# Fitting a nanobody to the helical face of an anti-sigma factor antagonist

The site on this anti-sigma factor antagonist from Oscillospiraceae posed a problem of mixed chemistry. Its helices presented leucine, isoleucine and alanine side chains among arginines, glutamines and serines, so a binder had to cover a greasy surface while accommodating the polar groups around it. The binder was a 117-residue nanobody, numbered here sequentially along its chain. All complexes were modeled, and the binding outcomes are predictions drawn from them, with nothing measured.

Target sequence: MEIEATSADRNLLLEMKGELDHHGARNALRELELSIDAALPKKLVLDLAGVTFMDSSGIALILRAQQRMQLLDGSLLVRNVPQQARRVLDAAGIGRLVTIR

Starting nanobody: QVQLQESGGGLVQPGGSLRLSCAASGSISSLDLMGWYRQAPGKQREPVAISVNEDFTNYAEPVKGRFTISRDNAQNKVYLQMNSLKPEDTAVYYCWLMKDRNGEQSWGQGTQVTVSS

This is the structural model for those sequences.
């Protein structure tokens, strides 16, 4: 799992590439938290265009990011969700907790 | 395949409290997601609270500050403490689990919560 971070004007974009399984999500969470702590953003965007697989570890990552942003009084947007990951998120109704476009 | 059994539902007056309990049969990893969903008459089932672990939880907006999810991984249980109950909380509450390894979902049979004077 690889992450490319772009930060400007209290916006943080994380472009994610690879698998959001147990190993990939654990690695990605550490990078996500470091990026948030460094930028202290008002808006976080998780771009999943490069995500090739997701299971419940990916859901856990998204939910942790949501809680982190709520503690900062900011917002989270998840975008560009590939078909397989979309099915996982829809099956759990995650769009009712997290903004997904 | 994990089986889930809810308990603790019932009839309560507005402003009252209930504590839901869910017991899971089978092996539960600390990485598995556990939580509560609800379905009111004529509405779709919706998430109420989802626990990633004891320190990381998400609540649906209507229940924030009133409901608290907790999880006992050693006993394979999850709880939902519901305070300041309102008539709009009336629903069947379902325990839910999603396995970390393969994304398989398990649902309980549901427990009725009715908030009415």
């Amino acid at each position: 799992m690889e992450i490319e971070a772009t930060s400007a004007d209290r916006n943080l974009l994380l472009e994610m590439k690879g698998e959001l399984d147990h190993h990939g999500a654990r690695n990605a969470l550490r990078e996500l938290e470091l990026s948030i702590d460094a930028a202290l953003p008002k808006k976080l965007v998780l771009d999943l265009a490069g995500v090739t697989f997701m299971d419940s570890s990916g859901i856990a990552l998204i939910l942790r990011a949501q809680q982190r942003m709520q503690l900062l009084d900011g917002s989270l947007l998840v975008r560009n969700v590939p078909q397989q990951a979309r099915r996982v998120l829809d099956a759990a109704g995650i769009g009712r907790l997290v903004t997904i476009r | 395949q994990v089986q889930l059994q809810e308990s603790g539902g019932g009839l309560v007056q507005p402003g009252g409290s209930l504590r839901l309990s869910c017991a899971a049969s089978g092996s539960i990893s600390s990485l598995d997601l556990m939580g509560w969903y609800r379905q009111a008459p004529g509405k779709q089932r919706e998430p109420v609270a989802i626990s990633v672990n004891e320190d990381f939880t998400n609540y649906a907006e209507p229940v924030k500050g009133r409901f608290t999810i907790s999880r006992d991984n050693a006993q394979n249980k999850v709880y939902l403490q519901m305070n300041s109950l309102k008539p709009e909380d009336t629903a069947v509450y379902y325990c839910w689990l999603m396995k970390d390894r393969n994304g398989e979902q398990s649902w309980g049979q549901g427990t009725q919560v009715t908030v009415s004077s």

In the starting model, L33 of CDR1, I50 and V52 of CDR2, and M98 of CDR3 together covered target I59, A60, L63 and L97. Framework residues Y37, E46 and P47 lay over target A92, R96 and L97. Every substitution below was in the nanobody, and each mutant was built on and compared with the baseline, the best design up to that point.

## L31->K/K99->N

L31 in CDR1 only grazed target H22, and K99 in CDR3 hydrogen-bonded through its backbone to target S56. Versus the baseline, the mutant was predicted to bind about equally well and was not kept. K31 remained peripheral and N99 made the same bond, as one would expect of an interaction that needs no particular side chain.

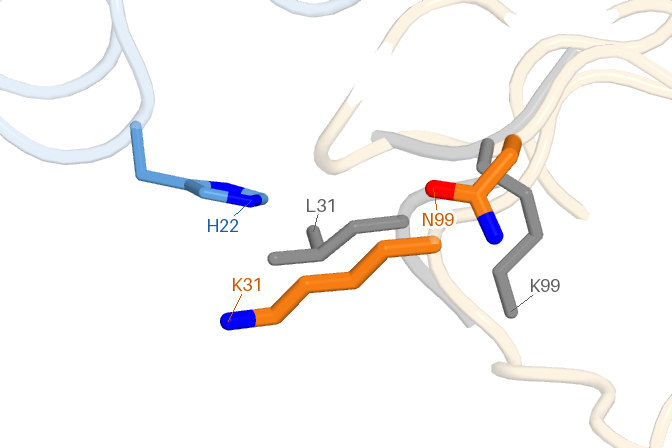
L31->K/K99->N near target H22, with old side chains in gray, new ones in orange and target residues in blue. These views use one predicted model apiece and draw its polar contacts as dashes; the discussion ignores those that don't recur across predictions.

## L33->I/F56->P

L33 rested against target I59 and A60, while F56 in CDR2 lay along R64 and Q67. The mutant's computed affinity seemed about the same, so the baseline stood. The pose shifted: I33 kept A60 but lost I59, and P56 met target L71 and made a backbone hydrogen bond to Q67. CDR3 gained backbone bonds to target H22 and S56, so gains and losses may have cancelled.

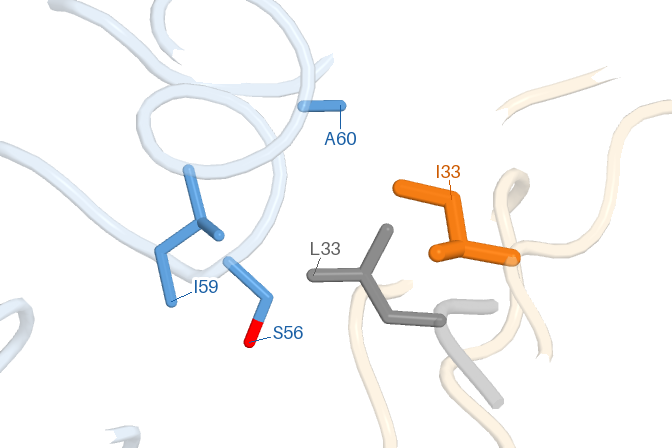
L33->I beside target S56, I59 and A60.

## I50->Y/F56->W/K99->N

I50 sat against target L63 and L97, F56 against R64 and Q67, and the K99 backbone bonded to S56. Predicted affinity was severely compromised, and the mutant was discarded. No reliable binding arrangement emerged, so its contacts could not be read. Enlarging two interface side chains may have crowded the helical face, but neither could be blamed individually.

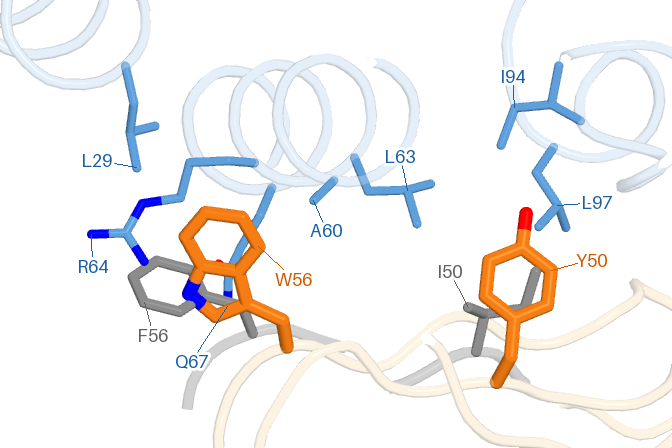
I50->Y/F56->W with target L63, R64, Q67 and L97 among the surrounding residues.

## N53->D/N58->Q/Y59->R

In CDR2, N53 and Y59 only brushed target R64 and L97, respectively, whereas N58 contacted L63 and hydrogen-bonded to its backbone. Modeled binding strength held about steady, and the baseline was retained. D53 and R59 stayed marginal despite their new charges. The longer Q58 gave up L63 and leaned on target Q66, apparently a tolerable exchange in this combination.

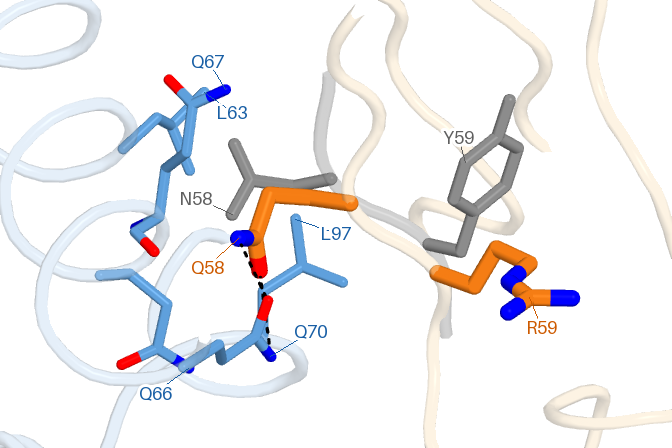
N58->Q/Y59->R near target L63, Q66, Q67, Q70 and L97.

## L31->M

The leucine at this CDR1 position made only glancing contact with target H22. Carrying methionine, the nanobody was expected to attach about as firmly, and the substitution was not adopted. M31 skimmed target R26 instead, probably too lightly for the choice of hydrophobic side chain to matter.

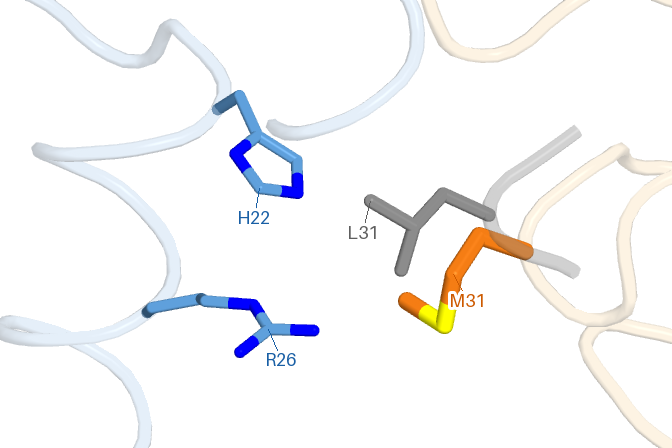
L31->M near target H22 and R26.

## N102->S

N102 in CDR3 had no persistent contact with the target. Against the baseline, this mutant was predicted to be the stronger binder, and it became the new baseline. S102 made no steady contact either, but its neighbor R101 now rested against target H22. The benefit was presumably indirect, with the smaller residue letting the loop settle differently.

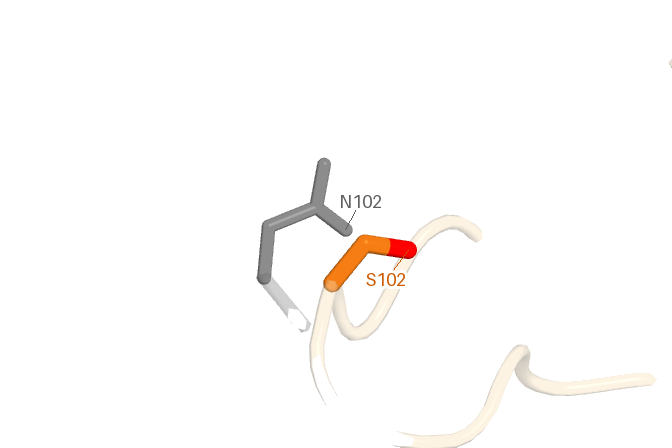
N102->S, with no target residue close enough to be drawn.

## L31->D/F56->V

L31 lay at the fringe near target H22, and the F56 ring lay across R64 and Q67. The mutant's computed affinity appeared much higher, and both substitutions were carried forward.

D31 remained peripheral, and V56 kept both partners of the phenylalanine. Nanobody D55 gained a salt bridge with target R64, while hydrogen bonds from nanobody Q44 to R96 and from the T57 backbone to Q67 disappeared. The compact valine may have let aspartate and arginine approach each other, although its contribution was not separated from that of D31.

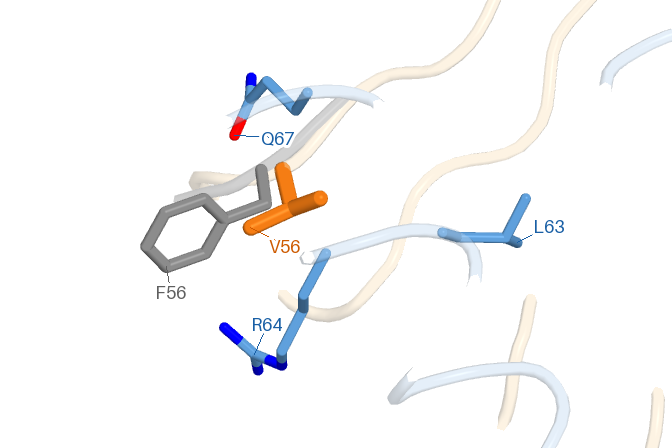
F56->V beside target L63, R64 and Q67.

## Y59->G

Y59 in CDR2 had only a slight contact with target L97. Predicted affinity fell sharply, and the tyrosine stayed. G59 was similarly marginal, but the salt bridge from nanobody D55 to target R64 was gone. Since arginine had been tolerated here in an earlier combination, the likelier problem was glycine's flexibility, which could have loosened the strand supporting CDR2.

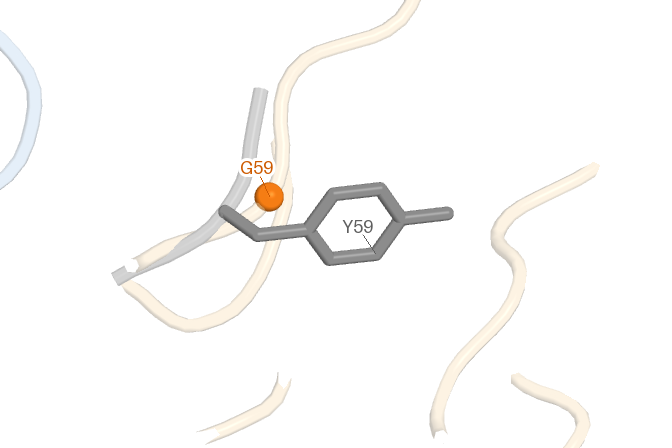
Y59->G, with no target residue near enough to be shown.

## N58->V/D100->E

N58 hydrogen-bonded to the backbone of target L63 and by now contacted Q66 as well, while D100 in CDR3 bonded to target S57. Modeled binding strength declined, and the mutant was dropped.

V58 touched L63, Q66 and L97 but could offer no side-chain hydrogen bond. E100 kept the bond to S57 and also bonded to target H22 and S56. Meanwhile, nanobody L33 lost target A60 and V52 lost R64. The added contacts may have come at the expense of the central fit, though either substitution could have been responsible.

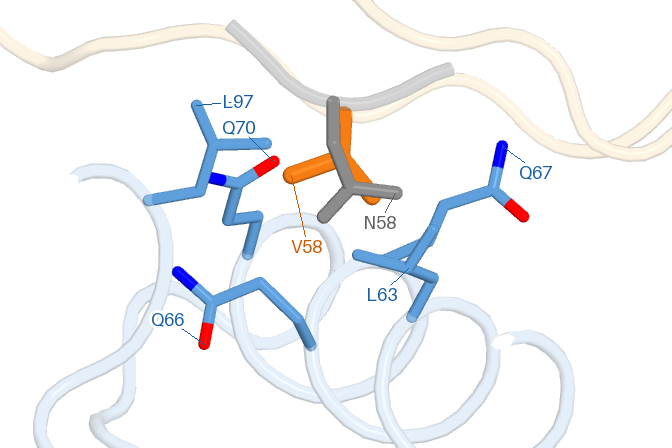
N58->V among target L63, Q66, Q67, Q70 and L97.

## N58->L

Here only N58 changed, the residue whose amide bonded to the target L63 backbone beside Q66. With leucine, the nanobody was expected to attach far less firmly, so asparagine was retained.

L58 reached L63, Q66 and L97, but the hydrogen bond was lost, along with the nanobody's Y37 packing against A92 and its D55 salt bridge to R64. Glutamine had earlier given up that hydrogen bond without evident cost, so the trouble probably included forcing a branched, nonpolar group into a partly polar spot.

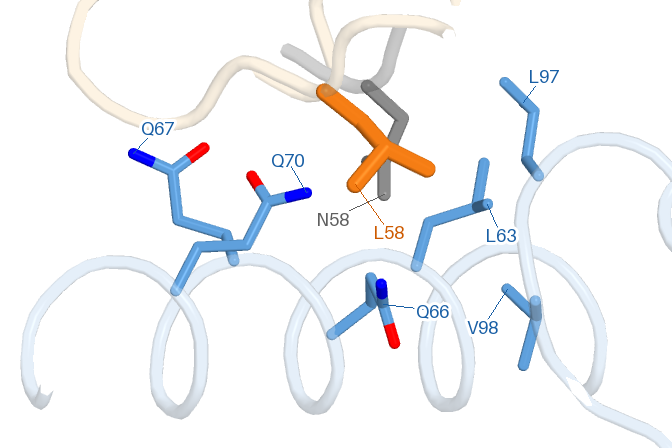
N58->L near target L63, Q66, Q67, L97 and V98.

## V56->W

V56 lay against target R64 and Q67. Relative to the baseline, the mutant was predicted to be the weaker binder and was set aside. W56 kept R64 and reached target L29, but left Q67. Nanobody L33 lost A60, V52 lost R64, and the D55 salt bridge broke. The large indole plausibly propped the nanobody away from the helix.

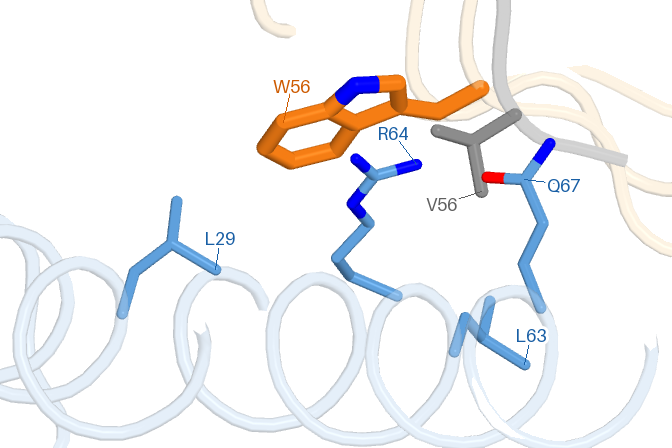
V56->W with target L29, L63, R64 and Q67.

## R101->S

R101 in CDR3 rested against target H22 and made a backbone hydrogen bond to S56. The mutant's computed affinity seemed lower, and the baseline was unchanged. S101 held neither contact, and the distant salt bridge from nanobody D55 to target R64 also vanished. Losing even the backbone bond suggested a change in how the loop sat, beyond the removal of a long side chain.

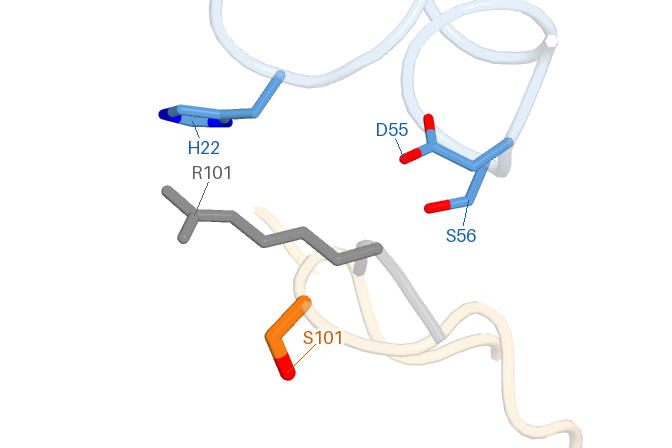
R101->S near target H22, D55 and S56.

## V52->L

V52 in CDR2 nestled among target A60, L63 and R64. Predicted affinity suffered heavily, and valine was kept. L52 touched the same residues, but nanobody N58 lost target Q66 and D55 lost its salt bridge to R64. The space was probably already full, so one extra methylene could have displaced the neighboring parts of CDR2.

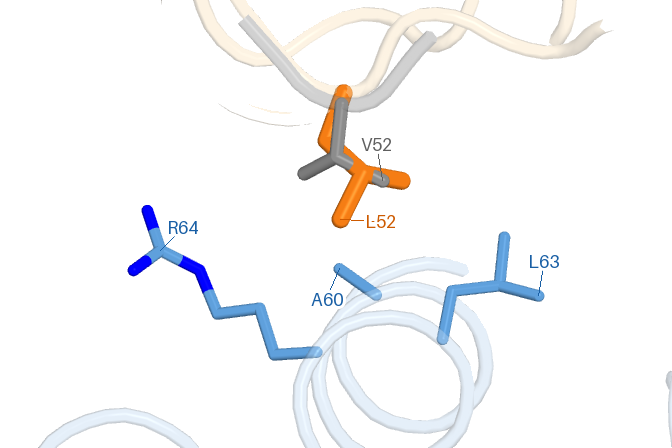
V52->L against target A60, L63 and R64.

## N58->S/D100->E

N58 supplied the hydrogen bond to the target L63 backbone, and D100 supplied one to target S57. Modeled binding strength diminished, and neither substitution was kept.

S58 still touched L63 but bonded to Q66 instead. E100 again engaged target H22, S56 and S57, while nanobody R101 lost H22. As in the other E100 mutant, nanobody L33 lost A60 and V52 lost R64. That recurrence cast suspicion on the longer glutamate, although it was never tested alone.

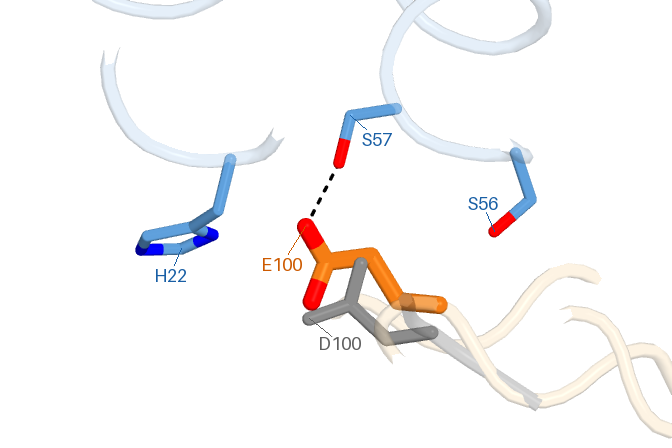
D100->E beside target H22, S56 and S57.

## T57->S/R101->G/G103->T

T57 in CDR2 only skimmed target Q67. In CDR3, R101 contacted H22 and bonded through its backbone to S56, while G103 scarcely reached S56. Carrying all three substitutions, the nanobody was expected to attach more firmly, and this mutant became the baseline.

Nanobody S57 stayed marginal, and G101 kept the backbone bond. T103 now lay against target F53, D55 and V88. Around it, nanobody S102 formed a main-chain hydrogen bond with target S56, L33 reached that same serine, and Q105 met A92. Glycine may have let the loop turn so that threonine could cover a new, partly hydrophobic patch, though no substitution was isolated. The salt bridge from nanobody D55 to R64 was lost, so it was evidently not essential.

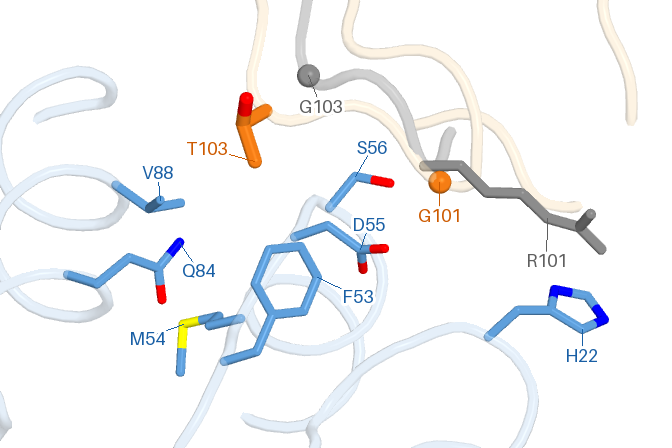
R101->G/G103->T with target H22, F53, D55, S56 and V88 among the neighbors.

## D31->R/Y59->Q/S102->G

D31 and Y59 lay at the edge of the interface, near target H22 and L97, and S102 made its main-chain bond with S56. Versus the baseline, the mutant was predicted to be an equally good binder and was not adopted.

R31 and Q59 stayed peripheral, and G102 preserved the bond. Nanobody D55 gained a backbone bond to Q67, while N58 lost its bond to L63 and D100 lost those to target H22 and S57. The contacts did not explain why these losses cost so little.

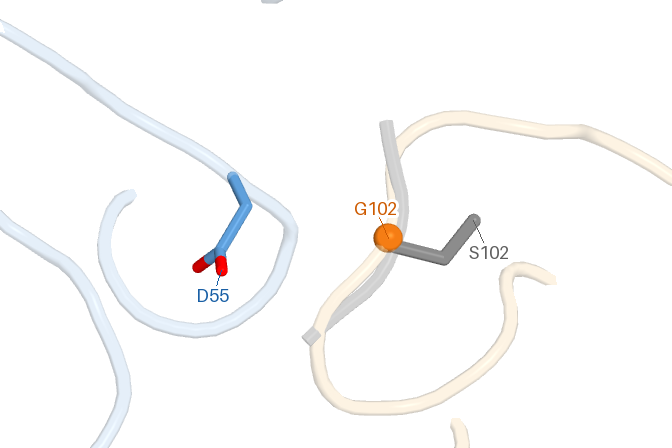
S102->G near target D55.

## M98->K

M98 in CDR3 lay against target S56 and I59. The mutant's computed affinity appeared lower, so methionine remained. K98 touched the same residues, but nanobody T103 lost V88 and Q105 lost A92. Lysine can mimic methionine's length, yet its charge was probably unwelcome beside an isoleucine and may have unsettled the loop.

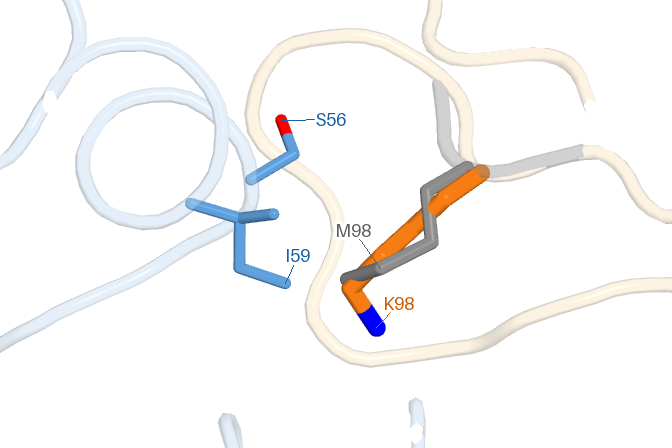
M98->K against target S56 and I59.

## The final design

The best design overall carried L31->D/F56->V/T57->S/R101->G/N102->S/G103->T. It was predicted to bind far more strongly than the starting nanobody, and its interface was modeled with confidence.

Final nanobody: QVQLQESGGGLVQPGGSLRLSCAASGSISSDDLMGWYRQAPGKQREPVAISVNEDVSNYAEPVKGRFTISRDNAQNKVYLQMNSLKPEDTAVYYCWLMKDGSTEQSWGQGTQVTVSS

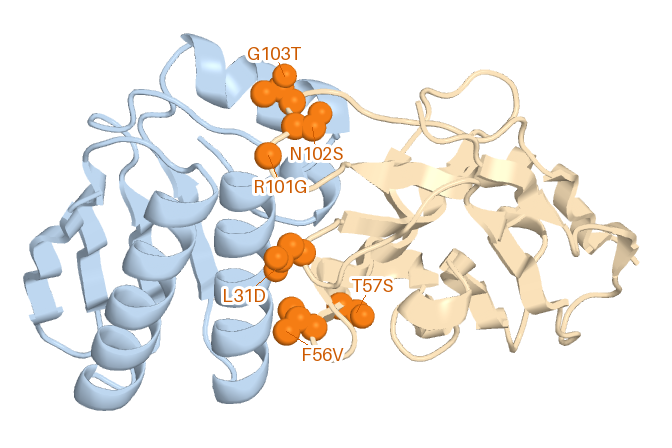
The final complex, with the target in pale blue, the nanobody in pale orange and side chains that differ from the start as orange spheres.

## What this target wants from a binder

The predictions favored a closely fitted hydrophobic center, with nanobody L33, I50, V52 and M98 covering target I59, A60, L63 and L97. Framework Y37, E46 and P47 completed the surface over target A92 and R96, though they were never varied. In CDR2, the models preferred valine at 52, a compact residue at 56 and an amide at 58, beside target L63 and Q66.

In CDR3, they favored backbone hydrogen bonds to target S56, a short acid at 100 facing target H22 and S57, and the G101, S102 and T103 combination that reached target F53 and V88. Position 31 tolerated varied chemistry, and position 99 worked through its backbone.

Predicted binding suffered with extra bulk at 52 or 56, leucine at 58, glycine at 59, lysine at 98 and serine at 101. Tyrosine at 50 and glutamate at 100 were suspect, but appeared only in combinations. Throughout, a side chain that reached more of the target was of little value in the models if it disturbed the fit of its neighbors.